# Reading the interface of a minibinder against a Phocaeicola glycosyl transferase

The starting design was a 65-residue minibinder that laid its strand alongside a target strand and brought two helices against the neighbouring surface. Its target was a glycosyl transferase family protein from Phocaeicola, possibly just one domain of it. All structures and binding effects described here were computed, and none was measured.

Target sequence: MMKEITVVMPVYKVEKYVSECLDSIINQTFDCFECIIIDDCSPDNSMRLIEEKLAGYKGNISFRIVRNERNEGVSAARNKGIELSRGGYLFL

Starting binder: GLSIAFAVKRPDDPEYYRKIRRAIRRIRRKYRGMPDPVEAAALALAEMLIAAHELREENKRRKAQ

Co-folded model of the target and the binder:
Amino acid sequence: MMKEITVVMPVYKVEKYVSECLDSIINQTFDCFECIIIDDCSPDNSMRLIEEKLAGYKGNISFRIVRNERNEGVSAARNKGIELSRGGYLFL
Amino acid sequence: GLSIAFAVKRPDDPEYYRKIRRAIRRIRRKYRGMPDPVEAAALALAEMLIAAHELREENKRRKAQ
Repeated sequence: MMKEITVVMPVYKVEKYVSECLDSIINQTFDCFECIIIDDCSPDNSMRLIEEKLAGYKGNISFRIVRNERNEGVSAARNKGIELSRGGYLFL
Repeated sequence: GLSIAFAVKRPDDPEYYRKIRRAIRRIRRKYRGMPDPVEAAALALAEMLIAAHELREENKRRKAQ
């Protein structure tokens, strides 16, 4: 399914926020977008919490998880998400 | 900290791209300074998604003329 809008979520040590943040994305009124989650080798429970919430997700948003082999930093993770978004431009 | 990036498929129309960039900048400024960063990000994201969709539809209509 092709979406023209991409949300990129770089993940590193955000276990305190990530469940609420993902809820806010899942509950968006406009749902015709993809969400690329970049695991920047997060050492905490962030990705476990994300995977648990997405396991039950049945909506229209297209979620993709990409895992880095090592922590590359938020800018590099963000740029990888842009590359995967088929040429979108990134704003933080 | 929490970081969420917003990207739009690269437009081949400079006017559409300029409008999107302007809208995103305005929305970020609108929610700057809120005490709850998750709430700020959620509200900004909601508004950005709607703006991007509406500008894309406007651009399609303009190009169809």

Binder A5, A7 and K9 made backbone hydrogen bonds with target V8, T6 and E4, respectively. The first helix covered target Y89, F91 and L92. The second ran from target Y17, E20 and C21, past Q28, F30 and F33, to a salt bridge between binder R56 and target E4.

## The strand and its flanking helices

With R to M at position 10 and A to G at position 46, the predicted interaction was preserved. In the loop after the binder strand, methionine lay against target G88, whereas arginine had met Y89. In the second helix, glycine turned a faint contact with target Q28 into a backbone hydrogen bond. There was no net benefit, so the starting design remained the parent sequence.

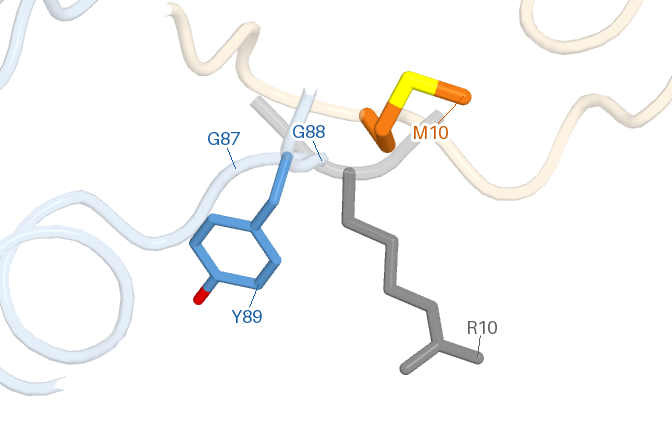
R to M at position 10, with the old side chain gray, the new one orange, and target G87, G88 and Y89 blue. The close-ups each come from a single predicted structure, whose polar contacts are dashed; some don't hold up in repeat predictions, and the text doesn't count them.

Y to E at position 17 was predicted to make the binder bind far better. This first-helix residue switched from target Y89 to L90, while binder R10 gained a hydrogen bond to the Y89 backbone. Binder A7 and K9 also reached target F91 and M2, although binder R28 stopped resting against L92. Glutamate formed no salt bridge with the target, so removing the bulky ring may simply have let the strand and loop settle. This variant became the parent sequence.

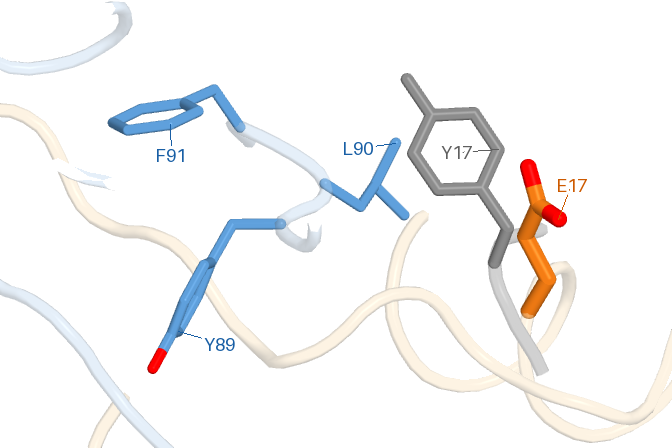
Y to E at position 17, beside target Y89, L90 and F91.

The complex bearing K to P at position 9 was predicted to be far looser than with the parent sequence. Lysine had touched target M2 and held E4 through both a salt bridge and a backbone hydrogen bond. The variant could not be placed reliably on the target. Proline lacks a backbone NH and restricts backbone angles, so it probably disrupted strand pairing.

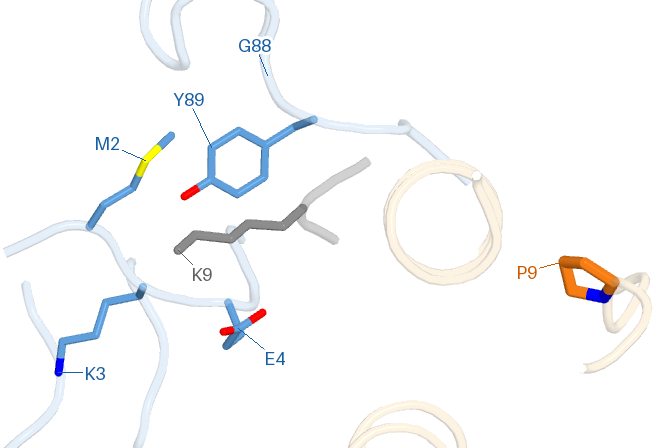
K to P at position 9, overlaid on the parent's pose near target M2, K3 and E4.

In the variant with A to L at position 7 and L to H at position 45, the modelled interaction was greatly weakened. L7 kept its backbone bond to target T6 and reached I82, but H45 lost leucine's contact with target Q28 and found no stable replacement. Binder R10 also lost its bond to target Y89. Crowding at the strand, a more polar helix face, or both could have been responsible.

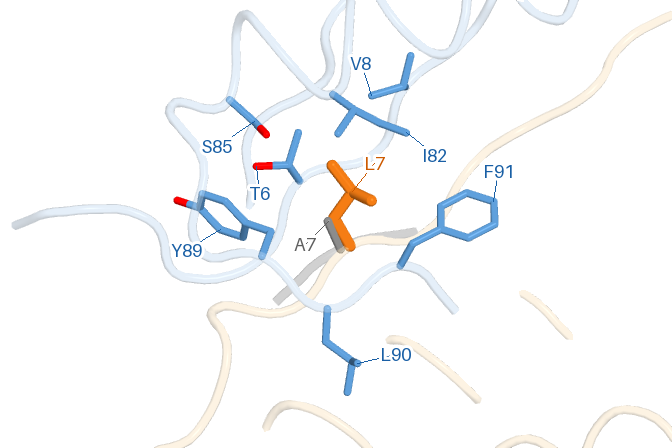
A to L at position 7, among target T6, I82, Y89 and F91.

Together, A to G at position 42 and A to E at position 46 were predicted to make the binder bind better. The backbone hydrogen bond to target Q28, made by A46 in this parent, moved to G42, leaving E46 only grazing Q28. Glycine may have allowed the second helix a closer approach, but neither mutation was tested alone. Both were carried forward, despite a lost contact between binder A5 and target R78.

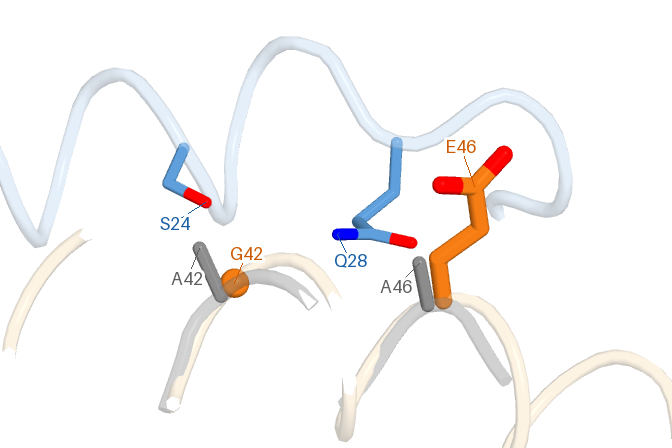
A to G at position 42 and A to E at position 46, facing target S24 and Q28.

## Hydrophobic contacts around target I5 and L92

The complex bearing F to V at position 6 and I to F at position 24 was computed to be looser. On the strand, valine kept the backbone bond to target L92 but gave up the ring's contacts with target I5 and V7. In the first helix, F24 leaned on L92 as isoleucine had.

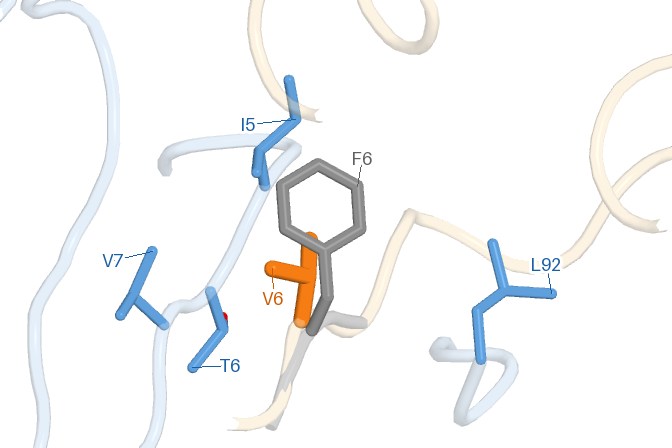
F to V at position 6, near target I5, V7 and L92.

With I to F at position 24 alone, the predicted interaction was weakened. Contact with target L92 survived, but binder P11 parted from target L90 and binder L49 from target I5. The larger ring may have nudged the binder without finding a new partner.

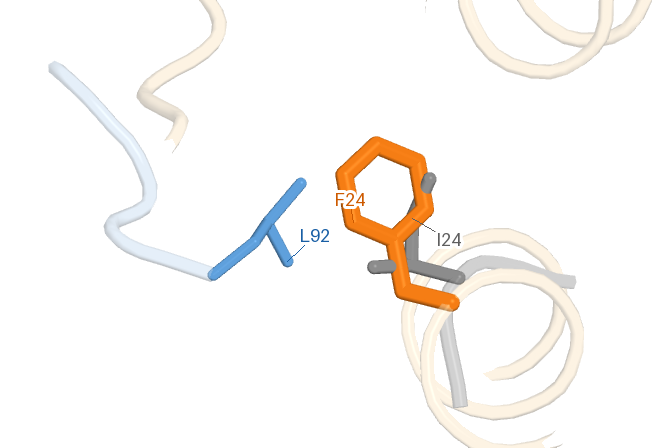
I to F at position 24, next to target L92.

F to V at position 6 alone was predicted to make binding far worse. Valine merely brushed target I5 and V7, and the backbone bond to L92 disappeared. Valine generally suits strands, so its shorter reach was the likelier problem. The contacts did not clearly explain why the double variant had suffered less, though it had kept that backbone bond.

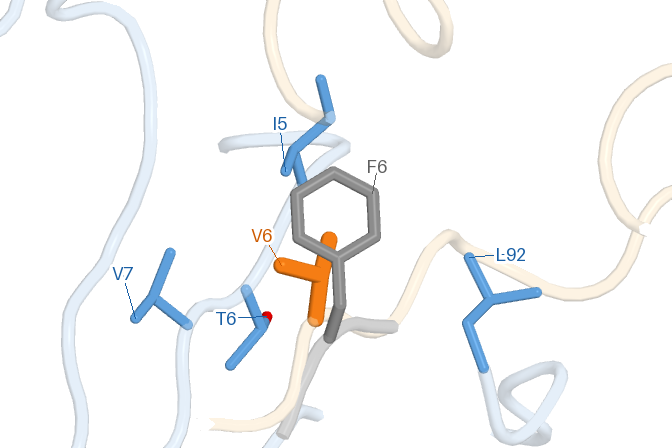
F to V at position 6, with target I5, T6, V7 and L92.

With M to F at position 48, the complex was expected to be far looser. Methionine had made no consistent target contact from the second helix, and phenylalanine only skimmed target I5. Meanwhile, binder F6 lost I5, R21 lost target L92, and G42 lost its bond to target Q28. A rigid ring replacing a flexible chain may have disturbed the packing that positioned those residues.

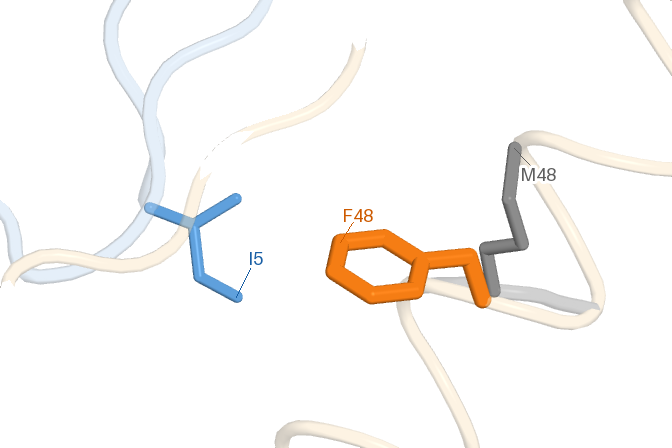
M to F at position 48, near target I5.

In the variant with L to Q at position 49, the predicted interaction was sharply weakened. Leucine had nestled among target I5, Q28, F30 and F33. Glutamine added hydrogen bonds to Q28 and the F30 backbone, but the binder shifted and its F6 lost both target I5 and the bond to L92. The new bonds apparently could not pay for placing an amide in a largely hydrophobic patch.

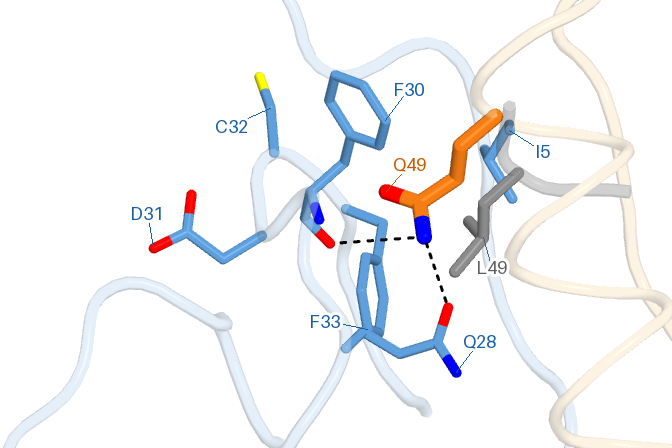
L to Q at position 49, among target I5, Q28, F30 and F33.

F to V at position 6 with I to P at position 24 made the binder bind far worse in the prediction. V6 again had only glancing contacts, and binder K9 came away from target E4. P24 still touched target L92. Proline may have distorted the first helix, but valine alone had already caused a large loss.

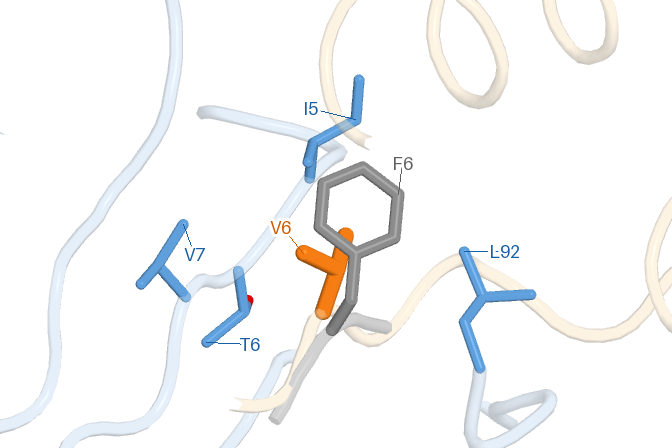
F to V at position 6, shown against target I5, V7 and L92.

## The helix faces and the strand's end

The complex bearing E to I at position 17 and V to T at position 38 was predicted to be far looser. Position 17 moved from target L90 back to Y89. Valine had rested on target Y17, E20 and C21, whereas the similarly sized but polar threonine scarcely reached E20. The binder shifted, and its F6 lost target V7 and the bond to L92. Either mutation could have driven this.

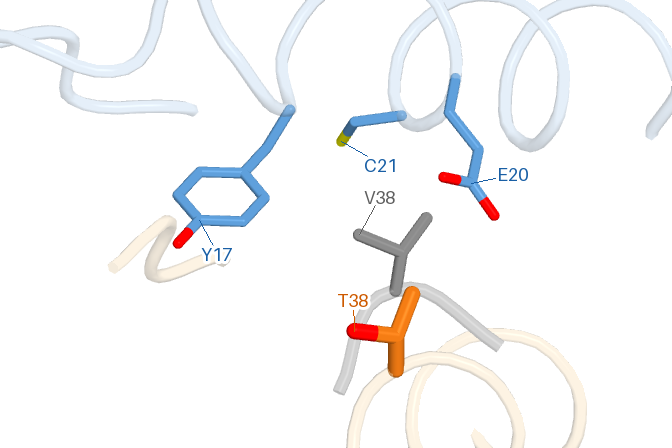
V to T at position 38, facing target Y17, E20 and C21.

With R to M at position 21, the computed interaction was greatly weakened. Arginine had stretched from the first helix across target L90 and L92, while methionine hardly met L90. Binder F6 also lost its backbone bond to L92. Arginine had formed no salt bridge with the target, so its value may have lain in its length and the hydrocarbon part of its side chain.

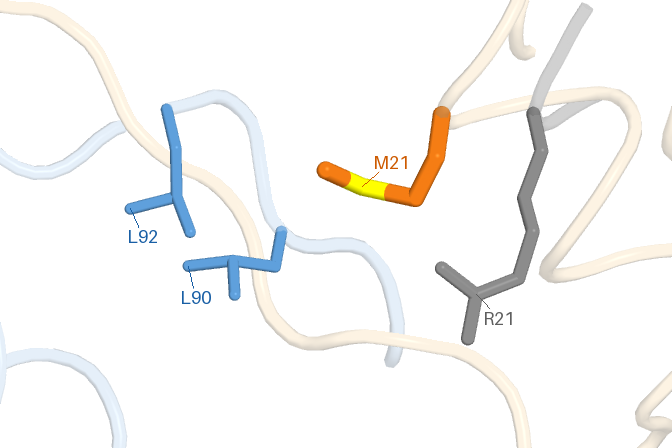
R to M at position 21, beside target L90 and L92.

K to T at position 9 was predicted to make binding far worse. Threonine retained the backbone bond to target E4 and added a hydrogen bond to T6, but no longer reached M2. The backbone bonds from binder F6 to target L92 and from binder R10 to target G88 were lost. Together with the proline result, this suggested that lysine's side chain mattered as well as its backbone.

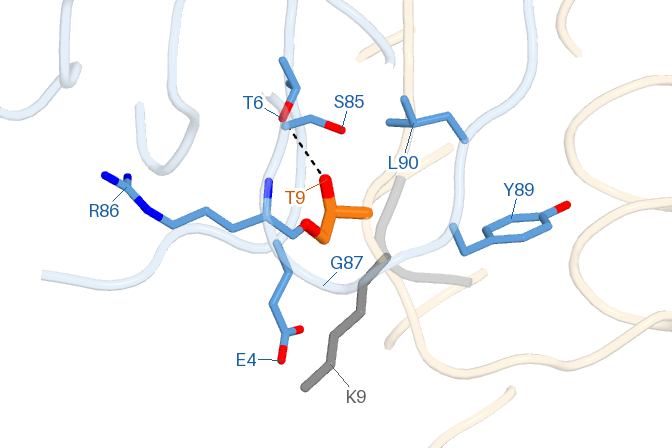
K to T at position 9, near target E4, T6 and Y89.

The complex bearing R to I at position 56 was predicted to be tighter. Isoleucine surrendered the salt bridge to target E4 but lay against both E4 and I5, and binder K60 took over the bridge. That exchange seemed to outweigh binder E57 sitting near the like-charged E4, and binder L49 and A52 losing I5. The mutation joined the parent sequence.

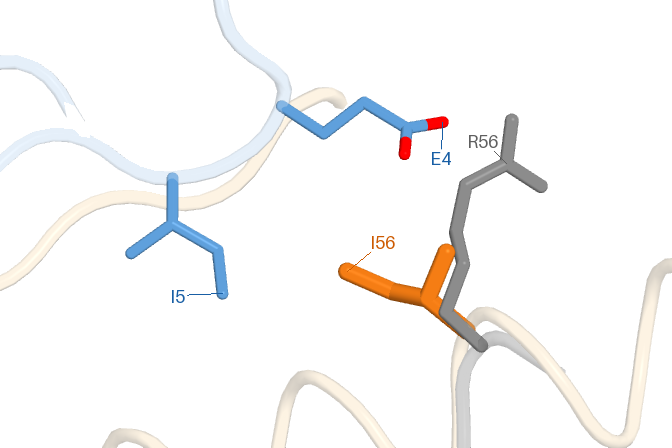
R to I at position 56, beside target E4 and I5.

In the variant with E to Y at position 17 and I to R at position 56, the modelled interaction was greatly weakened. Arginine regained its salt bridge to target E4 but left I5. Tyrosine touched target L90 as glutamate had, yet binder F6 lost its bond to L92 and binder A7 lost target Y89. The result agreed with the earlier single mutations and suggested that touching L90 was not enough.

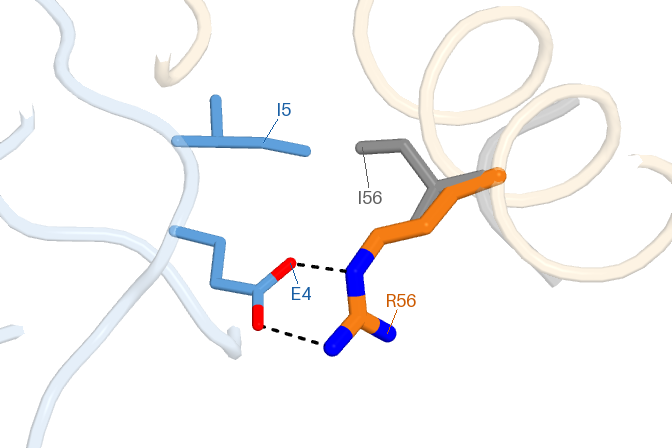
I to R at position 56, with target E4 and I5.

R to L at position 10 with R to K at position 21 was predicted to make the binder bind far worse. Leucine met target L90 but lacked arginine's backbone bond to G88. K21 kept the positive charge and the L90 contact but missed target L92. That fitted a need for reach at position 21, although the two effects could not be separated.

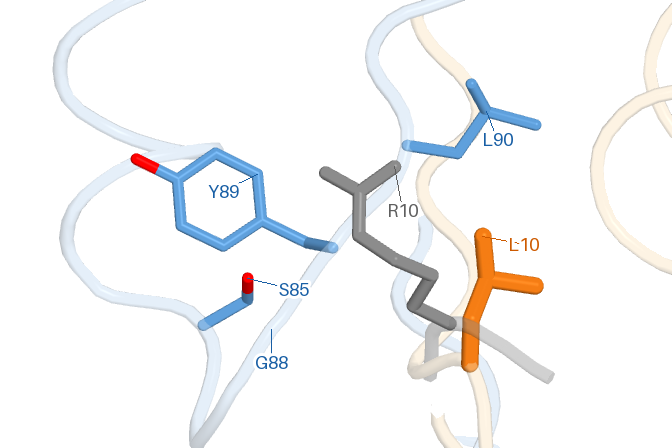
R to L at position 10, near target G88, Y89 and L90.

## The whole interface

The best design carried Y to E at position 17, A to G at position 42, A to E at position 46 and R to I at position 56. It was predicted to bind far better than the starting design, with a confidently modelled interface.

Final binder: GLSIAFAVKRPDDPEYERKIRRAIRRIRRKYRGMPDPVEAAGLALEEMLIAAHELIEENKRRKAQ

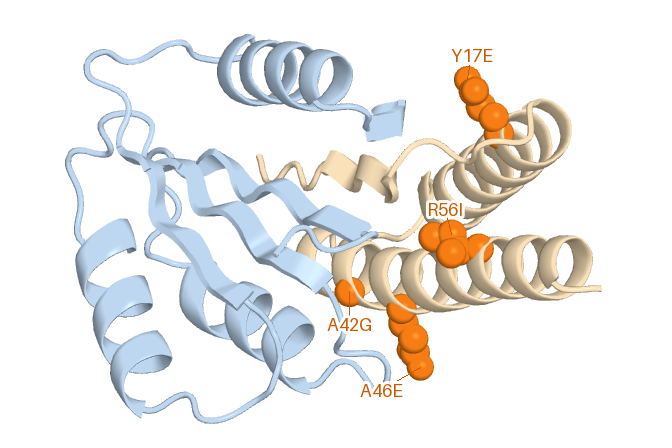
The final complex, with the target pale blue, the binder pale orange and side chains that differ from the start as orange spheres.

The predictions favored a binder strand and adjoining loop paired on both sides: positions 5, 7 and 9 bonded to target V8, T6 and E4, and positions 6, 8 and 10 to target L92, L90 and G88. They preferred a large aromatic at position 6 and lysine at 9. Over target L90 and L92, they favored glutamate instead of tyrosine at 17, a long arginine at 21 and isoleucine instead of phenylalanine at 24.

On the second helix, they favored aliphatic side chains at 49 and 56, with K60 supplying the salt bridge to target E4. Support for a small A7, hydrophobic V38 and L45, and G42 with E46 came only from paired mutations. The predictions argued against proline in the strand, a short side chain at 6, a ring at 48 and a polar amide at 49, and against new local contacts that came at the expense of backbone pairing.